Q: What is the target?

A: It is a bacterial protein annotated as an ATPase/histidine kinase/DNA gyrase B/HSP90 domain protein, and the sequence here may be just one domain of it. The site is mostly helical, with short connecting loops, and mixes charged and aromatic side chains.

Q: The binder is an antibody Fv, with heavy and light chains each numbered sequentially. These are the sequences.

Target: MEQLGERIGLSRVQLYRKTKTLCGYSPNELLRATRLKRAASLLASTEKTIAEITYEVGFSSPSYFTKCYKEFFGENPANFLKRKNENTGL

Starting design: VH: QVQLQQPGAELVRPGASVKLSCKASGYSIDNSQMNWFKQRPDQGLEWIGRIVTYDDRLHYNQKFKDKAILTVDRSSSTAYMQLSSLTSEDSAVYYCTRGDWLDSLDNYKVYWGQGTSVTVSS VL: DVVMTQTPLSLPVSLGDQASISCRSSQTLDDGDGDLDIHWYLQKPGQSPKLLIYKVSNRASGVPDRFSGSGSGTDFTLKISRVEAEDLGVYFCSQEYNPGITFGGGTKLEIK

Here is the predicted structure of the unmutated complex.
């Protein structure tokens, strides 16, 4: 957040307001959404563990990743993997 | 400001289908999930299902999996629910909702549409 | 399937009374993320439901501090310390249990 604001000459508060006005999300929400989208791609296309994906996409703990993933996708990552593995078993 | 706009009422005949709309404004629909609920006066609220707008991931309540089809049109920022083979049991108010504060622990919010009253009559 | 049992179905009160509404789940809702996704809503006639309490005990923005939520395990409670006229309506608890959402049957808070 601060790094982006510094690169474009905006204060932390000004960056928050502009992002909220333009797309309805804070810069932190957009960053988190980007990390979660990348995590979803890795869950679908690799055999990496939830812990491996957590740290690869930039979350600090698997518990927090799981919480954020569930809020964005409506299910925890383990539930997605269960459905993926059931389809693969066909 | 985030808003979800739904038509106020739909009058439909038994056996027909109806496609209910939920137009989102004030945010990018691509970064959220859209949930749909049914409310009858004597049955309370029932969750119908969810579409995750990023990847079209679908979750349905088993009760509604053969009744409802959820879609999204990103170009018009509109979510849709199609209800098929309508009967009097489908007469209800239908709500769309958005909940998605990923960053703020202090600002958890759920935005509700105004609801569409569907009446199935002969 | 998770069932949410909400009691009472009707709660007549006088203004200024304390009110207490109970919601019980048919199974433990802990899915390993440390949060219980128990929420409370108020619906006034002709309106959409409005969020009061999220994740058991957190008041939503703009909700007065006379509303409080508590609970653990399978038992959850909403309390109103002093009922005001604007509090009348139907209260719902809800839960999210991966991936489904279930509501209690509702409690009508009304004047005696």
């Amino acid at each position: 957040m601060e790094q982006l604001g510094e690169r474009i000459g905006l204060s932390r508060v000004q960056l928050y307001r502009k992002t909220k006005t333009l797309c309805g999300y804070s810069p932190n929400e957009l960053l988190r959404a980007t990390r979660l989208k990348r995590a979803a791609s890795l869950l679908a296309s690799t055999e990496k563990t939830i812990a491996e994906i957590t740290y690869e996409v930039g979350f600090s703990s698997p518990s927090y990743f799981t919480k954020c993933y569930k809020e964005f996708f409506g299910e925890n990552p383990a539930n997605f993997l269960k459905r993926k593995n059931e389809n693969t078993g066909l | 400001q985030v808003q979800l706009q739904q038509p106020g009422a739909e009058l439909v005949r038994p056996g027909a289908s109806v496609k209910l709309s939920c137009k989102a404004s004030g945010y990018s629909i691509d970064n959220s999930q859209m949930n749909w609920f049914k409310q009858r006066p004597d049955q309370g609220l029932e969750w119908i299902g969810r579409i995750v707008t990023y990847d079209d991931r679908l979750h349905y309540n088993q009760k509604f999996k053969d009744k409802a089809i959820l879609t999204v049109d990103r170009s018009s920022s509109t979510a849709y629910m199609q209800l098929s083979s309508l009967t009097s049991e489908d007469s209800a108010v239908y709500y769309c909702t958005r909940g998605d504060w990923l960053d703020s622990l202090d600002n958890y919010k759920v935005y509700w549409g105004q609801g569409t009253s569907v009446t199935v009559s002969s | 399937d998770v069932v949410m049992t909400q009691t009472p179905l009707s709660l007549p009160v006088s203004l200024g009374d304390q009110a207490s509404i109970s919601c019980r789940s048919s199974q433990t809702l802990d899915d390993g993320d440390g949060d219980l996704d128990i929420h409370w809503y108020l619906q006034k006639p002709g309106q959409s439901p409005k969020l009061l309490i999220y994740k058991v005990s957190n008041r939503a923005s703009g909700v007065p501090d006379r509303f409080s939520g508590s609970g653990s395990g399978t038992d959850f409670t909403l309390k109103i310390s002093r009922v005001e006229a604007e509090d009348l309506g139907v209260y719902f608890c809800s839960q999210e249990y991966n991936p489904g959402i279930t509501f209690g049957g509702g409690t009508k808070l009304e004047i005696k």

What kind of evidence is there?

A: Every structure and binding effect described here is computed, and none is measured. Each replacement is made on the current lead, the best design so far, and compared with it. Residues marked heavy or light are the binder's.

Q: What does heavy D103G, in CDR-H3, do?

A: It is predicted to improve binding. Heavy Asp103 hydrogen-bonds to target Ser26 and Asn28, whereas glycine only grazes target Glu29 and Arg32. Elsewhere, heavy Leu102 gains packing on target Tyr25, and heavy Arg57 on target Phe80. A more flexible loop may settle well enough to outweigh the lost bonds. This variant becomes the current lead.

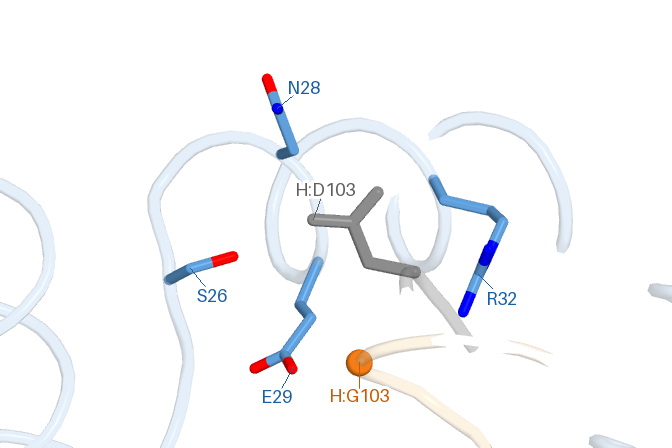
Heavy D103G is shown with the old side chain in gray, the new residue in orange, and target Ser26, Asn28, Glu29 and Arg32 in blue. These views use one predicted model apiece and draw its polar contacts as dashes; only those that persist from model to model count as bonds in the text.

Q: And heavy R50S, in CDR-H2?

A: Predicted affinity decreases sharply. Heavy Arg50 lies against target Gly74 and hydrogen-bonds to its backbone. With serine, no reliable binding arrangement emerges, perhaps because so short a side chain cannot reach that loop.

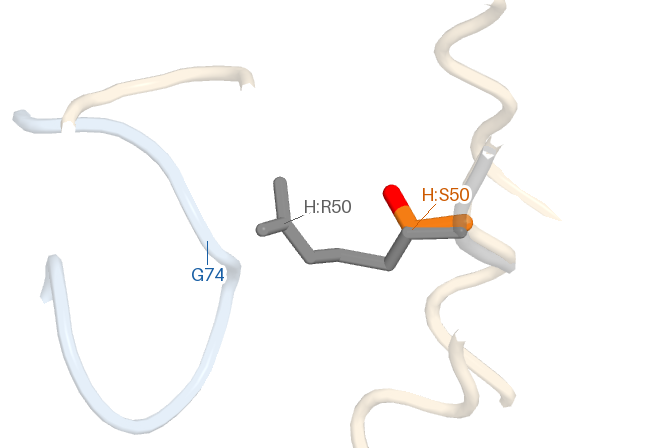
Heavy R50S is overlaid on the lead's pose beside target Gly74.

Q: How does heavy W101F fare in CDR-H3?

A: It is predicted to be neutral. In the current lead, heavy Trp101 rests on target Glu71 and hydrogen-bonds to it. Phenylalanine cannot make that bond, but it packs against both Glu71 and target Phe72, which may compensate. The lead keeps tryptophan.

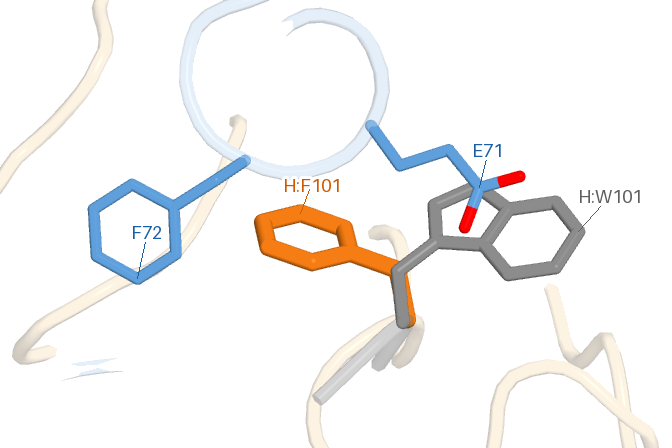
Heavy W101F appears with target Glu71 and Phe72.

Q: What about heavy Q33M, in CDR-H1?

A: This is computed to be unfavorable. Heavy Gln33 hydrogen-bonds to the backbone of target Glu71, while methionine simply leans on target Gly74. Heavy Tyr27 and Ser28 pick up contacts around target Cys23 and Tyr25, but packing on target Phe72, Phe80 and Lys67 is lost elsewhere. The glutamine amide may help hold the binder in register.

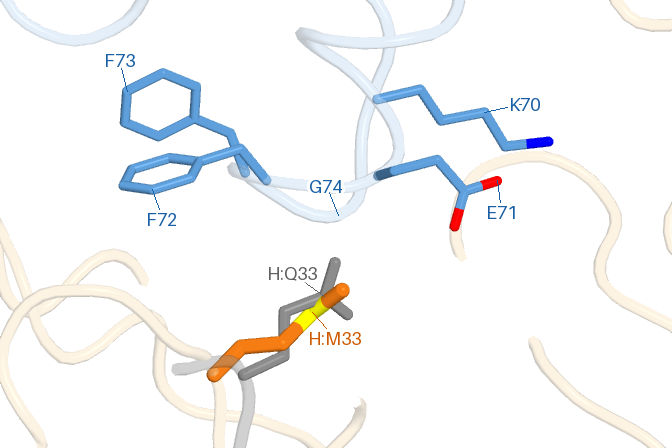
Heavy Q33M is drawn with the target stretch from Lys70 to Gly74.

Q: What happens with heavy L102V, in CDR-H3?

A: The replacement is predicted to impair binding. Heavy Leu102 nestles against target Tyr25, Glu29 and Phe72. Valine keeps Glu29 and makes a backbone hydrogen bond to target Arg32, but misses both aromatic rings, and heavy Arg57 leaves target Phe80. Leucine's extra length seems to matter for covering this patch.

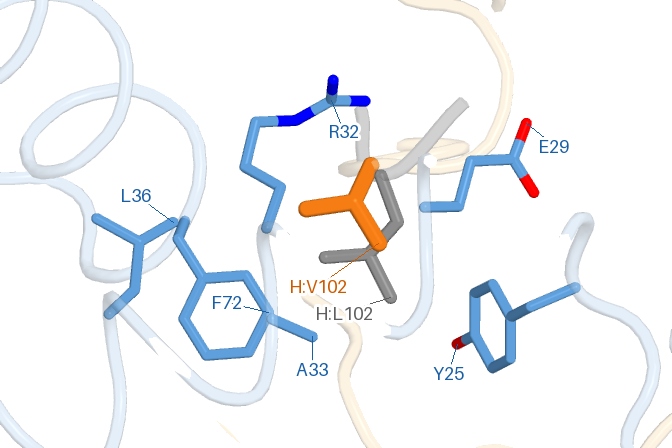
Heavy L102V is shown among target Tyr25, Glu29, Arg32 and Phe72.

Q: And heavy R98Y, at the base of CDR-H3?

A: It is predicted to be harmless, though it offers no advantage and is not kept. Heavy Arg98 only brushes target Tyr25 in the current lead, and tyrosine finds no lasting partner. Heavy Trp101 gains packing on target Ala33 and Phe72, while heavy Leu105 trades target Tyr64 for Arg32. Position 98 appears to contribute little directly.

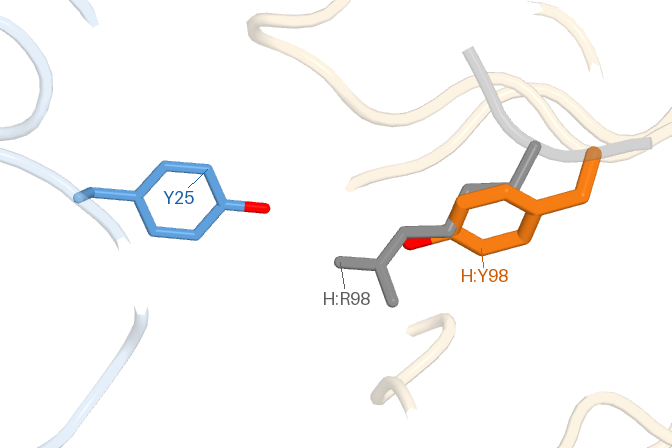
Heavy R98Y appears near target Tyr25.

Q: What is the effect of heavy R57F, in CDR-H2?

A: It is predicted to be severely deleterious. Heavy Arg57 forms a salt bridge with target Glu75, hydrogen-bonds to Tyr69 and packs on Phe73 and Phe80, despite the nearby positive charge of target Arg83. The phenylalanine variant has no dependable modelled fit. A ring could offer packing, but neither the charge nor the hydrogen bond.

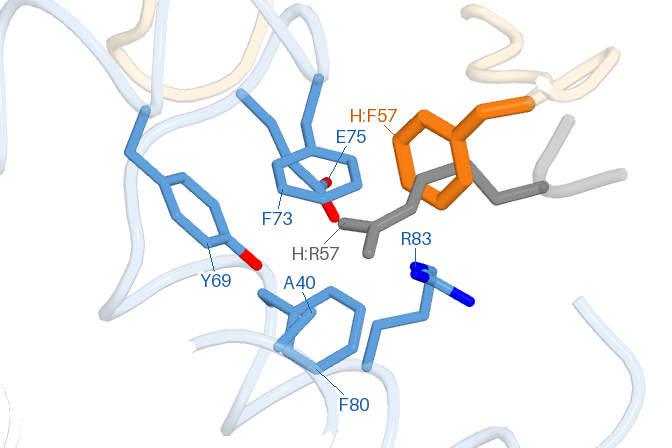
Heavy R57F is drawn with target Tyr69, Phe73, Glu75, Phe80 and Arg83.

Q: How about heavy Y54K, in the same loop?

A: Predicted affinity decreases greatly. Heavy Tyr54 lies against target Lys37, Phe72 and Phe73, and with lysine the complex cannot be placed with confidence. Likely causes are the loss of a broad ring against the phenylalanines and a new positive charge beside Lys37.

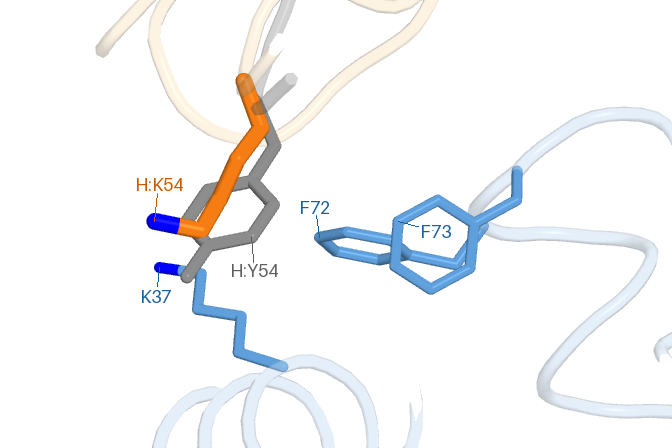
Heavy Y54K is overlaid on the lead's pose with target Lys37, Phe72 and Phe73.

Q: What does heavy D55G do next door?

A: It is predicted to be harmful. Heavy Asp55 touches target Phe73, and glycine holds no steady contact with the target. Besides losing that packing, glycine may loosen the turn that presents heavy Tyr54 and Arg57.

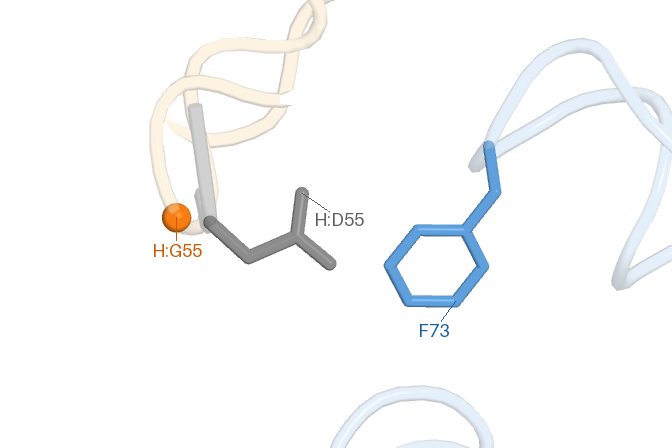
Heavy D55G is shown beside target Phe73.

Q: And heavy R50W, also in CDR-H2?

A: This is computed to be highly unfavorable. In place of arginine's packing and backbone hydrogen bond at target Gly74, there is no trustworthy arrangement at all. Since serine and tryptophan both fare badly, the position seems to need arginine's particular combination of reach, slenderness and hydrogen-bond donors.

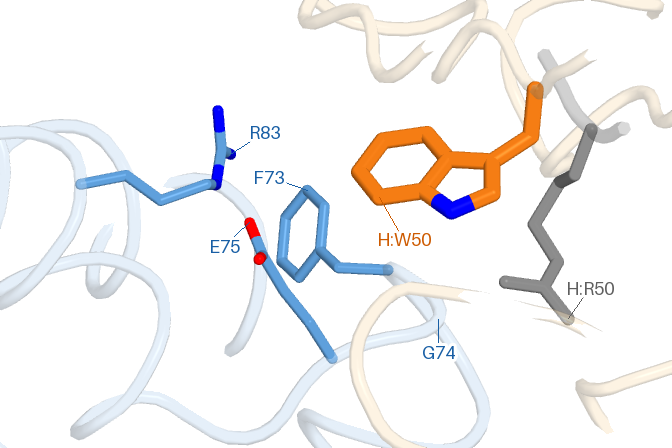
Heavy R50W appears with target Phe73, Gly74, Glu75 and Arg83.

Q: What comes of heavy G103P, in CDR-H3?

A: Predicted affinity decreases. Glycine grazes target Glu29 and Arg32, and proline has similarly faint contact with Arg32, Tyr64, Cys68 and Glu71. The larger changes are around it: heavy Trp101 moves onto target Tyr25, Ala33 and Phe72, heavy Leu102 loses Tyr25 and Phe72, and heavy Arg57 loses Phe80. Proline's constrained backbone probably reshapes the loop, displacing the leucine.

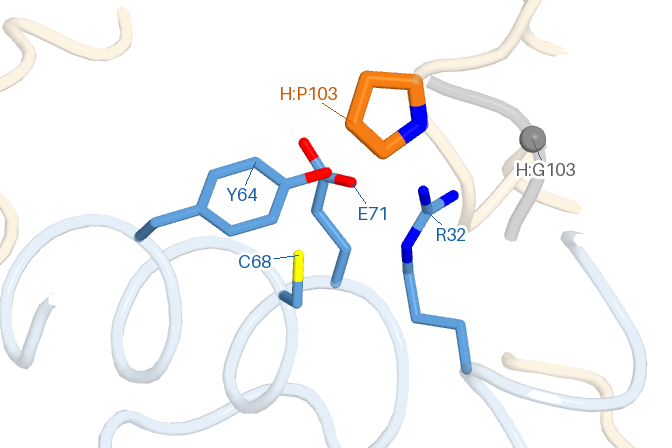
Heavy G103P is shown with target Arg32, Tyr64, Cys68 and Glu71, the old binder overlaid on the new pose.

Q: How does heavy R57K fare in CDR-H2?

A: It is predicted to impair binding severely. Arginine engages target Tyr69, Phe73, Glu75 and Phe80, but lysine yields no credible pose despite carrying the same charge. Taken with the phenylalanine trial, this suggests a need for the flat guanidinium group, which can pair with an acid, donate hydrogen bonds and lie against rings all at once.

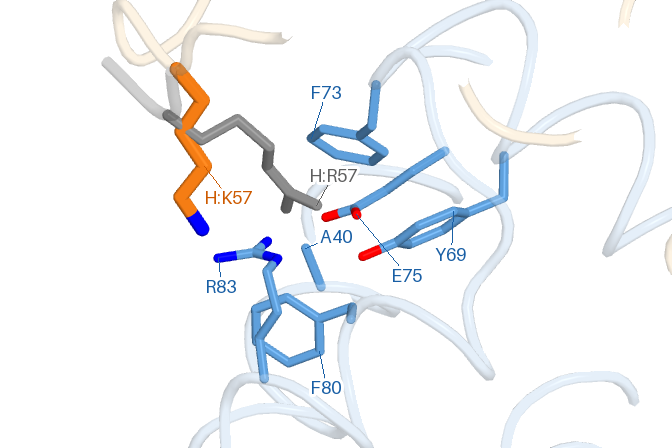
Heavy R57K is drawn among target Tyr69, Phe73, Glu75, Phe80 and Arg83.

Q: What about heavy L105N, in CDR-H3?

A: The replacement is predicted to be deleterious. Heavy Leu105 packs against target Tyr64 and Lys67, whereas asparagine makes no persistent contact. An aromatic ring and the hydrocarbon stem of a lysine plausibly suit a nonpolar partner better than a small amide.

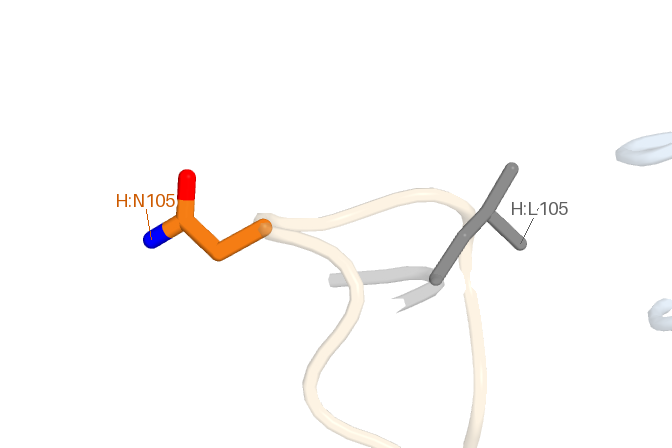
Heavy L105N is shown with the old binder overlaid on the new pose and no target residue close enough to draw.

Q: And heavy Y54E, in CDR-H2?

A: It is predicted to be very harmful. Tyrosine's packing on target Lys37, Phe72 and Phe73 gives way to a complex with no reliable placement. Glutamate could in principle pair with Lys37, yet it too suffers badly, as lysine does. That points to the missing ring, more than the sign of the charge, as the shared problem.

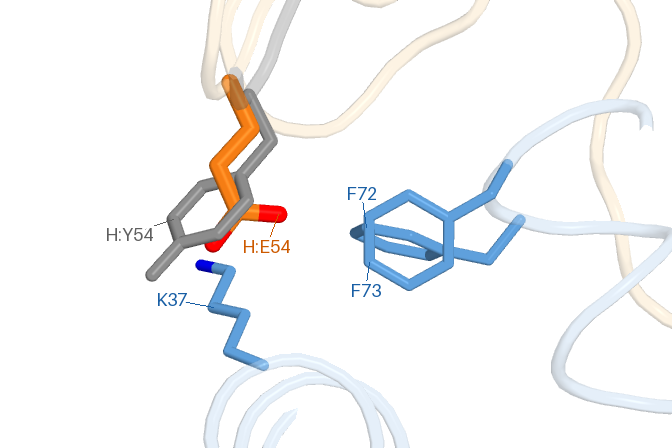
Heavy Y54E is overlaid on the lead's pose beside target Lys37, Phe72 and Phe73.

Q: What does heavy V52L do in that loop?

A: Predicted affinity decreases steeply. Both valine and leucine pack on target Phe73, and the visible loss is heavy Arg50's packing on target Gly74. The contacts do not explain so large an effect, though the longer side chain may crowd a tight spot.

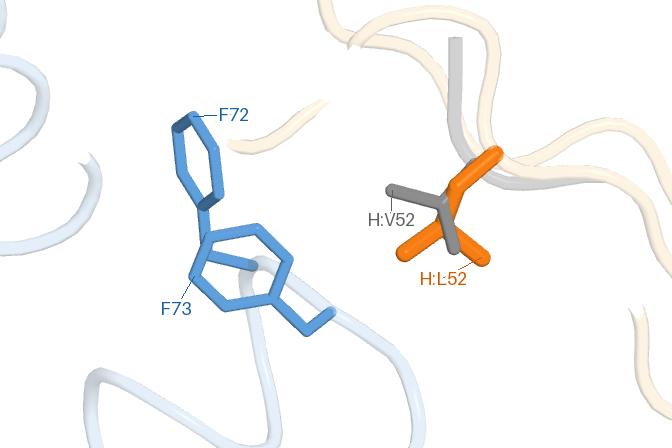
Heavy V52L appears with target Phe72 and Phe73.

Q: How about heavy D55H, again in CDR-H2?

A: This is computed to be strongly unfavorable. Aspartate sits against target Phe73, while the histidine variant has no convincing bound arrangement. With glycine also predicted to be harmful, aspartate's compact shape or its charge may support the loop, but the contacts do not reveal which.

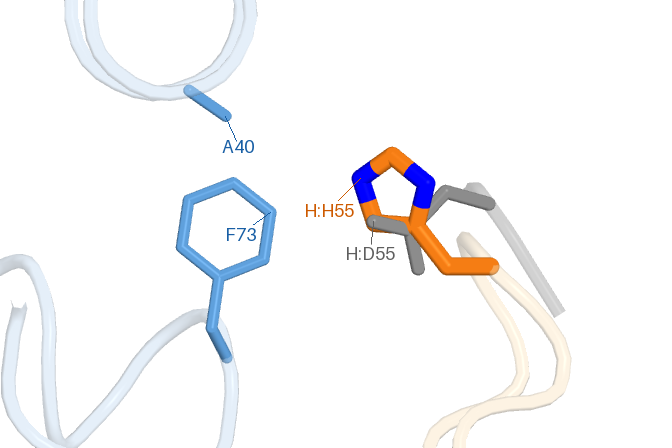
Heavy D55H is drawn near target Ala40 and Phe73.

Q: What is the effect of light N98I, in CDR-L3?

A: Predicted affinity is essentially unchanged. Light Asn98 hydrogen-bonds to the backbone of target Asn76 and packs on Asn79. Isoleucine gives up the bond and packs on target Lys70, Glu75 and Asn79, while heavy Arg57 loses Phe80. The gains and losses appear to cancel, and asparagine stays in the lead.

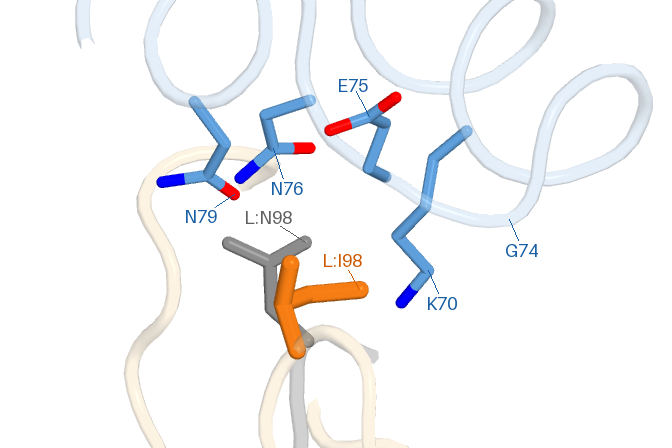
Heavy and light chains aside, light N98I is shown with target Lys70, Glu75, Asn76 and Asn79.

Q: And light K55R, in CDR-L2?

A: It is predicted to be beneficial. Lysine and arginine both form a salt bridge with target Glu71. With arginine, heavy Leu105 gains packing on target Cys68, although heavy Trp101 stops packing on Glu71 and light Glu96 comes near that like charge. Arginine's broader head may hold the glutamate better, but the contacts do not settle the cause. This variant becomes the current lead.

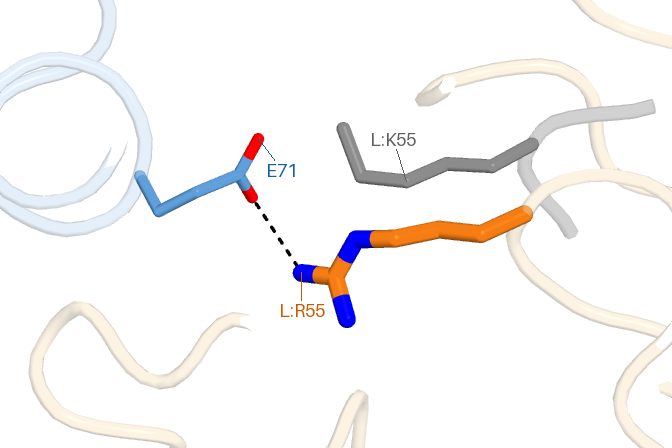
Light K55R appears beside target Glu71.

Q: Which design comes out best overall?

A: The one carrying heavy D103G + light K55R. Its predicted affinity increases greatly over the starting design, and its interface is modelled with confidence.

Final design: VH: QVQLQQPGAELVRPGASVKLSCKASGYSIDNSQMNWFKQRPDQGLEWIGRIVTYDDRLHYNQKFKDKAILTVDRSSSTAYMQLSSLTSEDSAVYYCTRGDWLGSLDNYKVYWGQGTSVTVSS VL: DVVMTQTPLSLPVSLGDQASISCRSSQTLDDGDGDLDIHWYLQKPGQSPKLLIYRVSNRASGVPDRFSGSGSGTDFTLKISRVEAEDLGVYFCSQEYNPGITFGGGTKLEIK

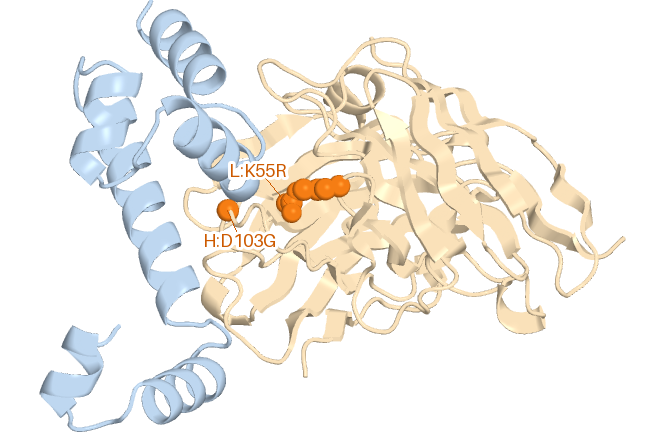
The whole final complex is shown with the target in pale blue, the binder in pale orange, and the side chains that differ from the start as orange spheres.

Q: What does this target want from a binder?

A: The predictions favor a closely fitted CDR-H2 around target Phe73, Gly74 and Glu75. That means arginine at heavy 50 for the Gly74 backbone, arginine at heavy 57 for Glu75 and Tyr69, the tyrosine ring at heavy 54, and compact valine and aspartate at heavy 52 and 55. Every replacement tried in this loop is predicted to impair binding, even the conservative ones.

Around target Glu71, they favor glutamine at heavy 33 for the backbone and arginine at light 55 for the side chain. In CDR-H3, they favor leucine at heavy 102 against target Tyr25 and Phe72, leucine at heavy 105 against Tyr64, Lys67 and Cys68, and glycine at heavy 103. Heavy 98, heavy 101 and light 98 each tolerate the alternative tried.

The changes to avoid, by these predictions, are a charged residue at heavy 54, loss of either CDR-H2 arginine, extra bulk at heavy 52 or 55, glycine at heavy 55, methionine at heavy 33, proline at heavy 103, and shorter or polar substitutes for the CDR-H3 leucines.